Interviewer: The target is a DUF192 domain-containing protein from Gammaproteobacteria, possibly just one domain of it: MGRLGRGWLLMLALFAVTPLQAQAIQAMLGGHSFQLELVADPDSRRQGLMGRTDLAAGEGMLFDFPEGTRPVIWMRNMQISLDLLFVDENARLVQIFAKVPPCAAPPCALYQADQALRFVIEVPPGTAEKLGLEVGDRLDLADHQLSPPPPY

The starting design is a 66-residue minibinder: QNIEVKVGDLALAKYYGEEIKPSDDNIFPVRIFEDEDGLYAEIEFMVHPWDASKFDLEDFTFIEII

Designer: None of these binders has been made or tested, so every structure and binding effect is a prediction.

Interviewer: What does I43N/F45L/F55Y do to the starting binder?

Designer: Predicted affinity falls sharply, and the model cannot place the binder reliably. In the starting design, I43 rests on the target's V72, F45 lies among its F65, P66, T69 and Y152, and F55 grazes its W74. All three changes reduce nonpolar surface or add polarity, but this variant cannot separate their effects.

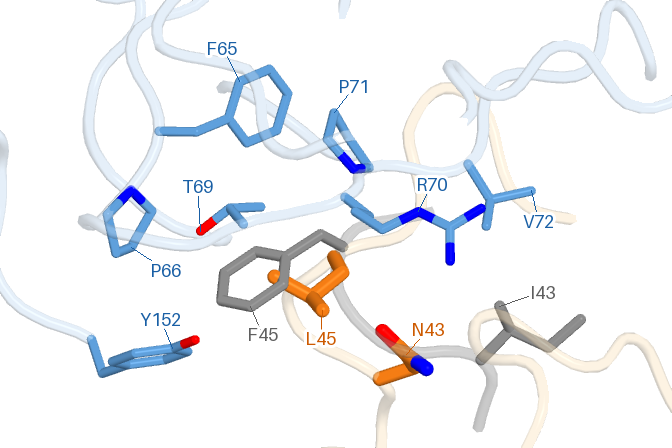
F45L and I43N near the target's F65, P66, V72 and Y152, with old side chains gray, new ones orange and target residues blue. Each close-up shows one of several predicted models, with close polar atoms joined by dashes; a bond that most other predictions lack is treated as absent in the text.

Interviewer: And F28Y/M46W/H48V?

Designer: It is strongly disfavored by the calculation. Of F28's target partners, V72, L110 and Q112, tyrosine keeps only L110. W46 contacts the target's R45, F65, T69 and P71, where methionine met W74. V48 cannot make histidine's side-chain hydrogen bonds, including one to target E122. The binder's F45 and V47 also lose their backbone bonds to V72, suggesting a displaced loop.

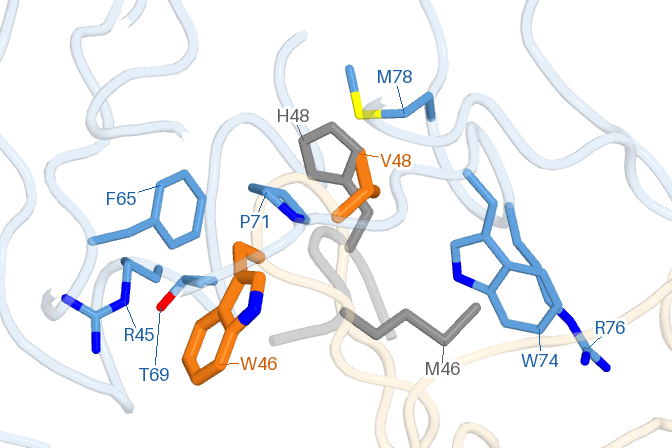
H48V and M46W with the target's R45, F65, W74 and M78.

Interviewer: What about P49M alone?

Designer: Predicted affinity holds about level, so the starting design remains the running best. Both side chains touch the target's R46, and methionine, which has the backbone NH that proline lacks, adds a backbone hydrogen bond to it. Losses elsewhere, including binder V47's bond to target W74, may offset that.

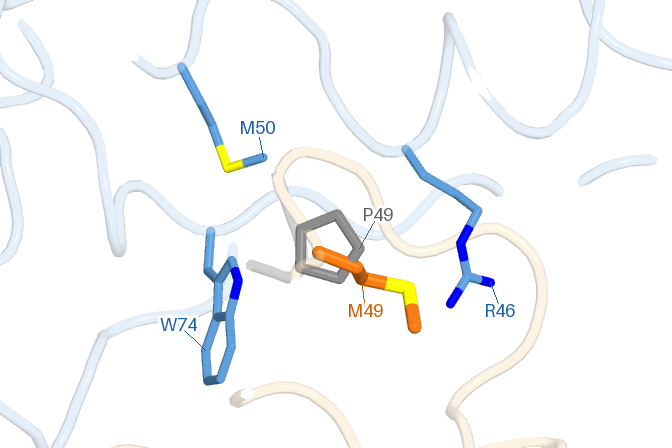
P49M beside the target's R46, M50 and W74.

Interviewer: How does W50M fare?

Designer: The score rates it about equal, and it is not kept. Methionine retains tryptophan's contact with target N77 and also reaches the target's M50, while binder E42 loses its salt bridge to target R46. The large ring seems dispensable.

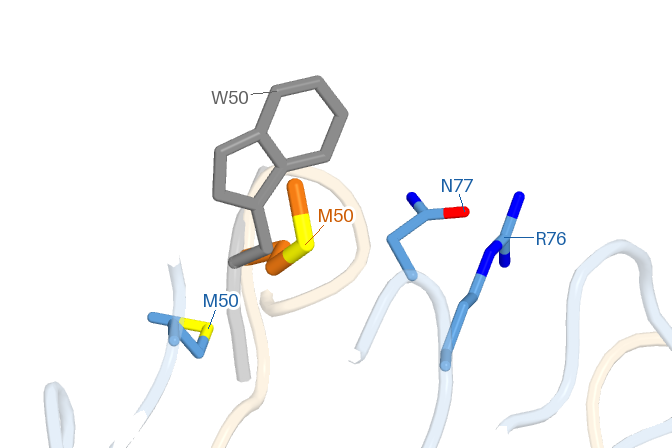
W50M near the target's M50, R76 and N77.

Interviewer: What happens with E19K/V47F/W50I?

Designer: Binding is much less likely, by the model. Lysine gives up E19's salt bridge and brings a positive charge toward the target's R76. F47 keeps valine's target partners F63, F65 and I73 while spreading to R45 and P71, and I50 touches R46 instead of N77. The binder's H48 loses a hydrogen bond to W74. Charge repulsion and crowding are both plausible causes.

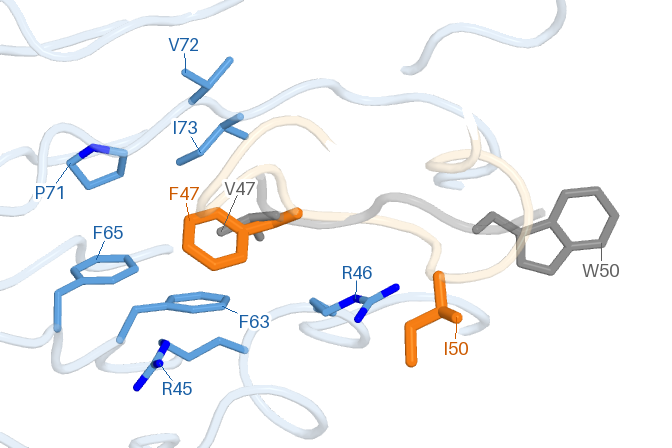
V47F and W50I with the target's R45, R46, F63, F65 and I73.

Interviewer: And E19Q?

Designer: The calculation is essentially indifferent, so the running best stands. Glutamine turns the salt bridge with target R76 into a hydrogen bond, keeping the contacts with W74 and P106 and the backbone bond to C108. A neutral polar partner apparently serves this arginine about as well.

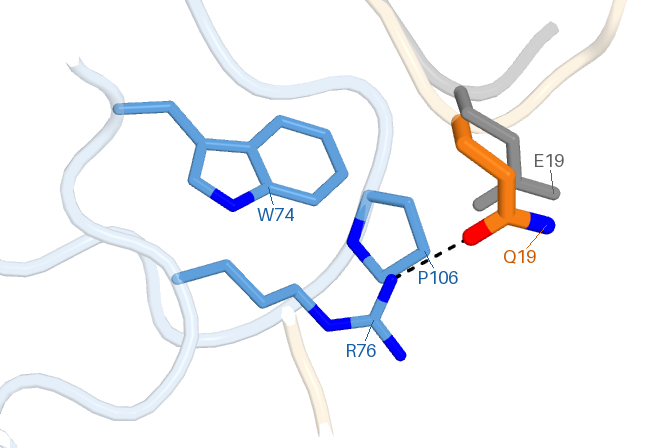
E19Q among the target's W74, R76 and P106.

Interviewer: What does V47T do?

Designer: It is computed to be unfavorable. Threonine still meets the target's F63, F65 and I73, and adds R45, but valine's backbone bond to W74 disappears. The two residues have similar shapes, so the likely cost is placing a hydroxyl in a hydrophobic pocket.

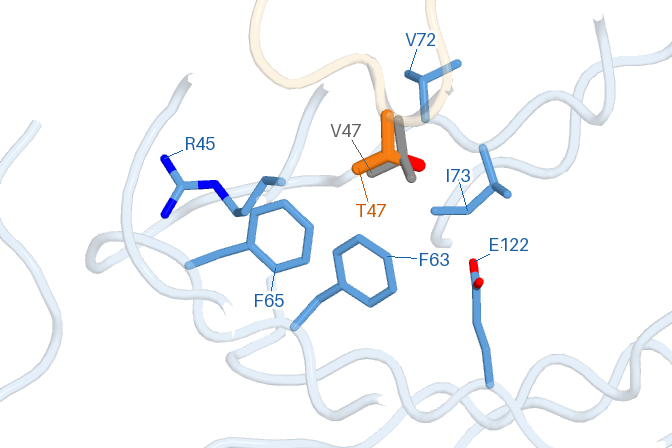
V47T against the target's R45, F63, F65 and I73.

Interviewer: And V47Y, at the same position?

Designer: Predicted affinity falls. Tyrosine contacts the target's R45, F65 and P71, but loses F63, I73 and the backbone bond to W74. The ring seems too large to sit where valine does. Both single changes suggest that this pocket prefers something small and nonpolar.

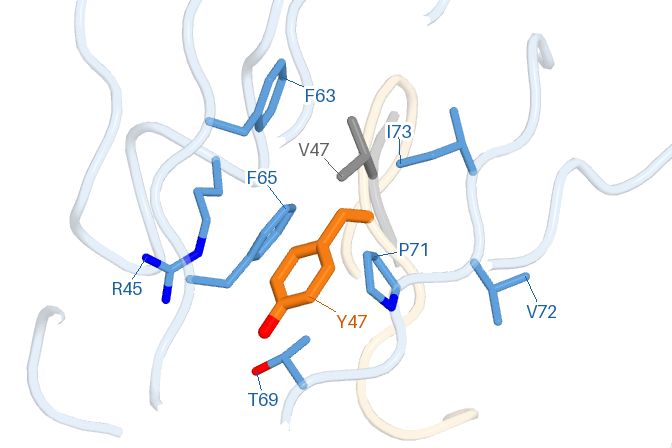
V47Y with the target's R45, F63, F65, P71 and I73.

Interviewer: How does E18L/H48W/W50Q compare?

Designer: It is far inferior by the score, with no dependable binding arrangement. In the running best, E18 only brushes the target's P106 and P107, and W50 touches N77, whereas H48 hydrogen-bonds to L49, W74 and E122. Disrupting that network is my main suspect, though it is not isolated here.

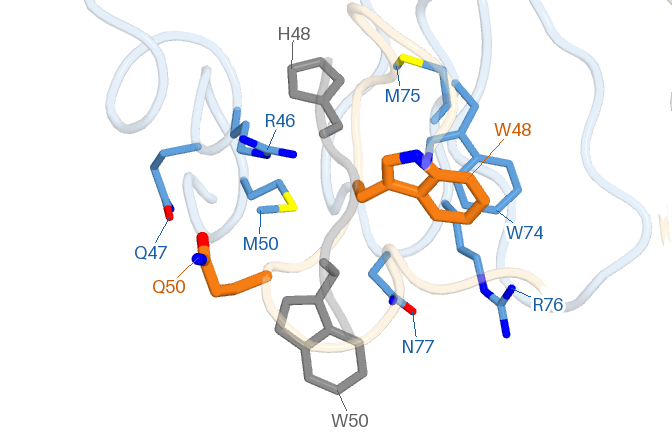
H48W and W50Q laid onto the earlier design's pose, near the target's R46, M50, W74 and N77.

Interviewer: What about A52G?

Designer: Predicted affinity hardly moves, and the change is not adopted. Alanine's contacts with the target's W74 and R76 give way to a backbone hydrogen bond with R46. The methyl group appears to contribute little that cannot be replaced.

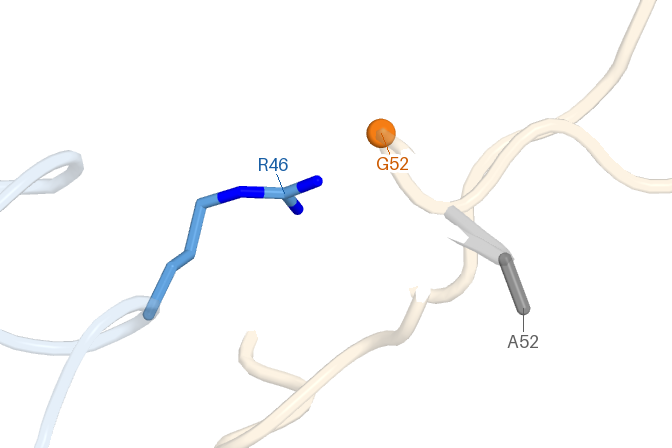
A52G near the target's R46, with the old binder laid onto the new pose.

Interviewer: And F55Y by itself?

Designer: The calculation disfavors it heavily and finds no trustworthy placement. F55 only grazes the target's W74, so the contacts do not explain this. The added hydroxyl might disturb the binder's own packing. This change could be enough to account for the first variant's outcome, leaving I43N and F45L unresolved.

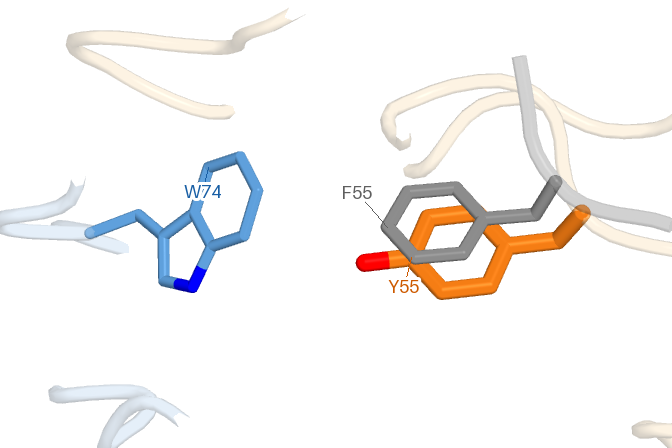
F55Y beside the target's W74.

Interviewer: What comes of K21E/P49M/D51E?

Designer: Predicted affinity rises, and this becomes the running best. E21 keeps lysine's backbone bond to target C108 and its contact with A109, and now also lies against P107 and C108. M49 again bonds to the backbone of target R46. E51 has no persistent partner, where aspartate skimmed N77. Since P49M alone is neutral, the gain probably needs at least one of the glutamates.

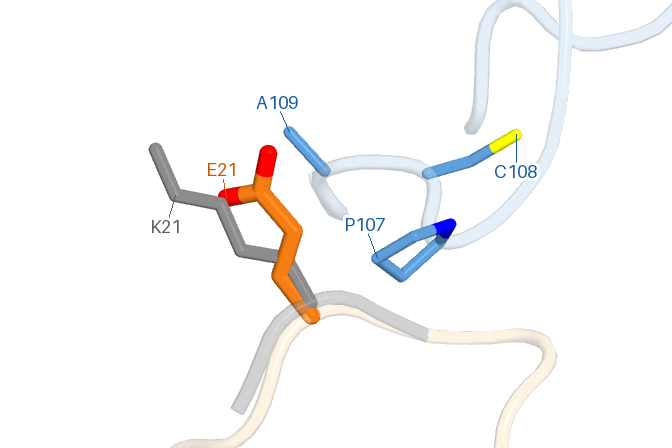
K21E alongside the target's P107, C108 and A109.

Interviewer: From there, what does E18S/E19D/E21L do?

Designer: It is computed to be highly unfavorable. S18 loses a faint contact with the target's P106 and P107. The shorter D19 makes no salt bridge to R76, and L21 merely brushes L110. Both backbone bonds to target C108 vanish, so this binder loop seems to come away from its site.

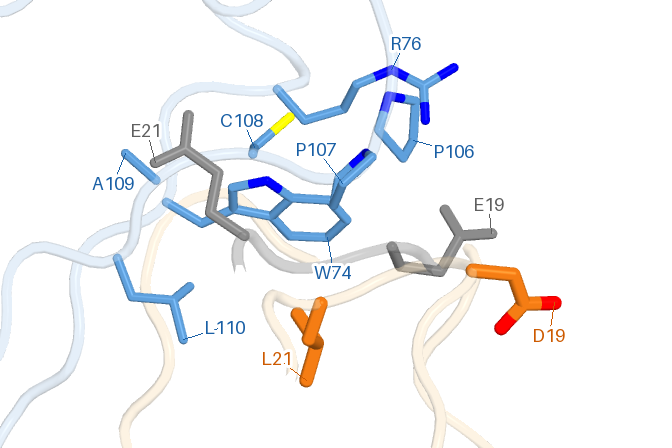
E19D and E21L near the target's R76, P106, C108 and L110.

Interviewer: And R31Q/F33H/W50E?

Designer: This variant is more likely to bind, by the model, and takes over as the running best. Q31 drops arginine's marginal contact with target Y152, and position 33 has no steady partner before or after. Where tryptophan now only skims the target's M50 and N77, E50 rests against N77 and hydrogen-bonds to R46 through its backbone. The binder's H48 and M49 gain bonds to N77 and R46, respectively. An acid may suit this arginine-rich area, but credit belongs to the trio.

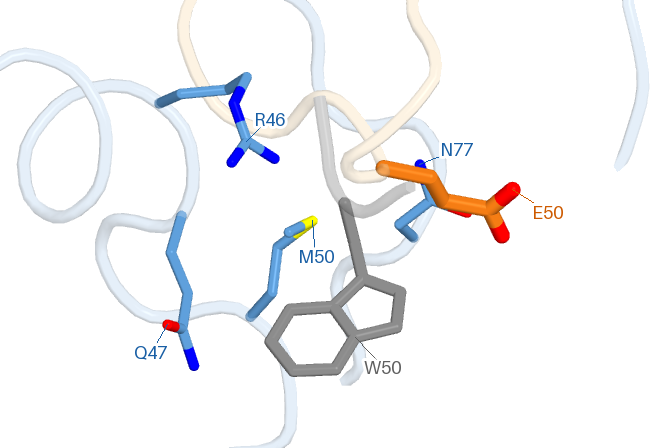
W50E with the target's R46, Q47, M50 and N77.

Interviewer: What about A52P?

Designer: It is favored by the calculation and is carried forward. Neither alanine nor proline has a lasting target contact here, and binder E50 stops resting against target N77, so contacts do not explain the gain. Proline may stiffen the loop in a shape suited to binding.

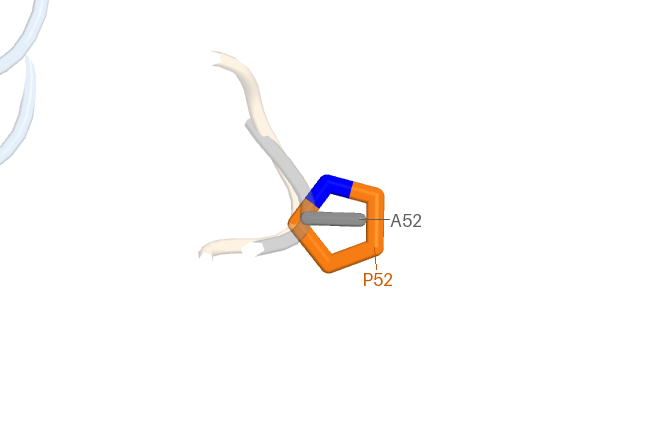
A52P, with no target residue close enough to be drawn.

Interviewer: How does H48L fare?

Designer: Predicted affinity falls steeply. Leucine preserves the contacts with the target's M50, W74 and M78 and the backbone bond to R46, but the hydrogen bonds to W74, N77 and E122 are gone. This single change suggests that filling the site is not enough without histidine's polar ring.

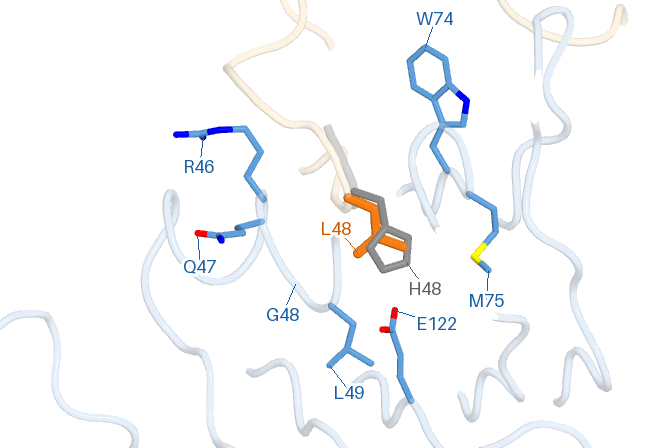
H48L among the target's R46, G48, W74 and E122.

Interviewer: And F28P/M49T/S53V?

Designer: It is much inferior by the score. P28 keeps the target's V72 but loses L110 and Q112. T49 touches R46 instead of W74 and has weaker hydrogen-bond support, while V53 grazes W74 where serine had no steady partner. The binder's E19 and E21 lose their bonds to target C108, and E19 its salt bridge to R76. Proline may distort the strand at position 28, though the other changes could contribute.

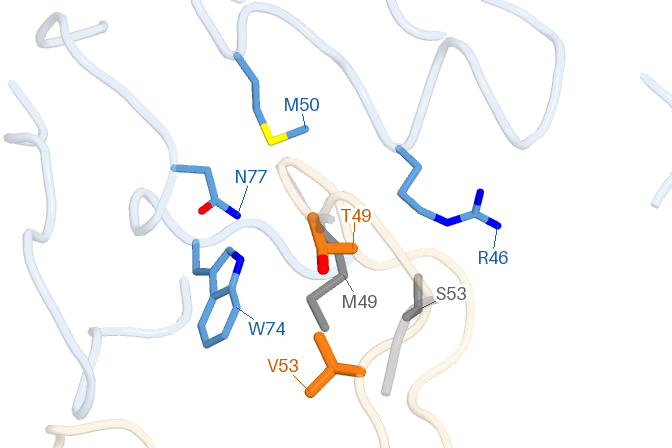
M49T and S53V near the target's R46, M50, W74 and N77.

Interviewer: What does E44I/F45L/H48W do?

Designer: The model makes it far less likely to bind. Isoleucine loses E44's hydrogen bond to target Y152. L45 retains T69 and Y152 but loses F65, P66 and the backbone bond to V72. W48 touches only W74, with none of histidine's hydrogen bonds. Three neighboring attachments erode together, so the blame cannot be divided.

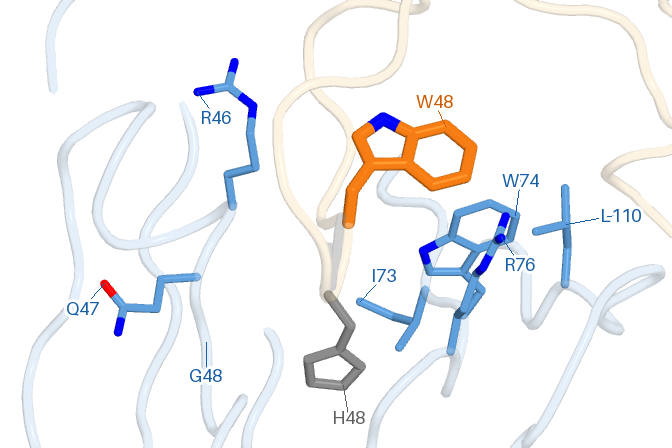
H48W with the target's R46, G48, I73 and W74.

Interviewer: Which design is best overall?

Designer: The one carrying K21E/R31Q/F33H/P49M/W50E/D51E/A52P, which is far superior to the start by the score and has a confidently predicted interface: QNIEVKVGDLALAKYYGEEIEPSDDNIFPVQIHEDEDGLYAEIEFMVHMEEPSKFDLEDFTFIEII

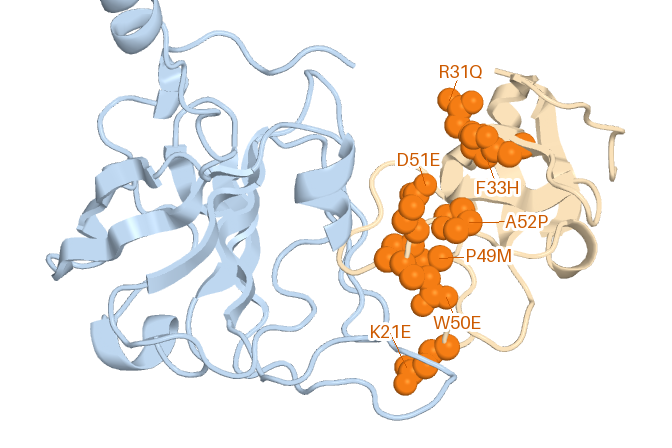
The final complex, with the target pale blue, the binder pale orange and side chains that differ from the start as orange spheres.

Interviewer: What does this target want from a binder?

Designer: The predictions favor a loop that hydrogen-bonds to the backbone of the target's V72 and W74. Within it, the clearest preferences are a small nonpolar residue at binder position 47, against target F63 and I73, and histidine at 48, bonding to W74, N77 and E122. The best design also keeps aromatic F45 against target F65, P66, T69 and Y152, and F28 against V72, L110 and Q112, though neither is changed alone.

Binder positions 19 and 21 hold the target's C108 through backbone bonds, with glutamate or glutamine at 19 facing R76. Acids appear to suit binder positions 50 and 51: in the final model, E50 hydrogen-bonds to target N77 and E51 forms a salt bridge with R46, despite lying near the like-charged D43. Proline is favored at binder position 52.

The predictions argue against a hydroxyl or large ring at 47, a hydrophobic replacement for H48, tyrosine in place of F55, and combinations that break the backbone bonds to the target's V72 or C108.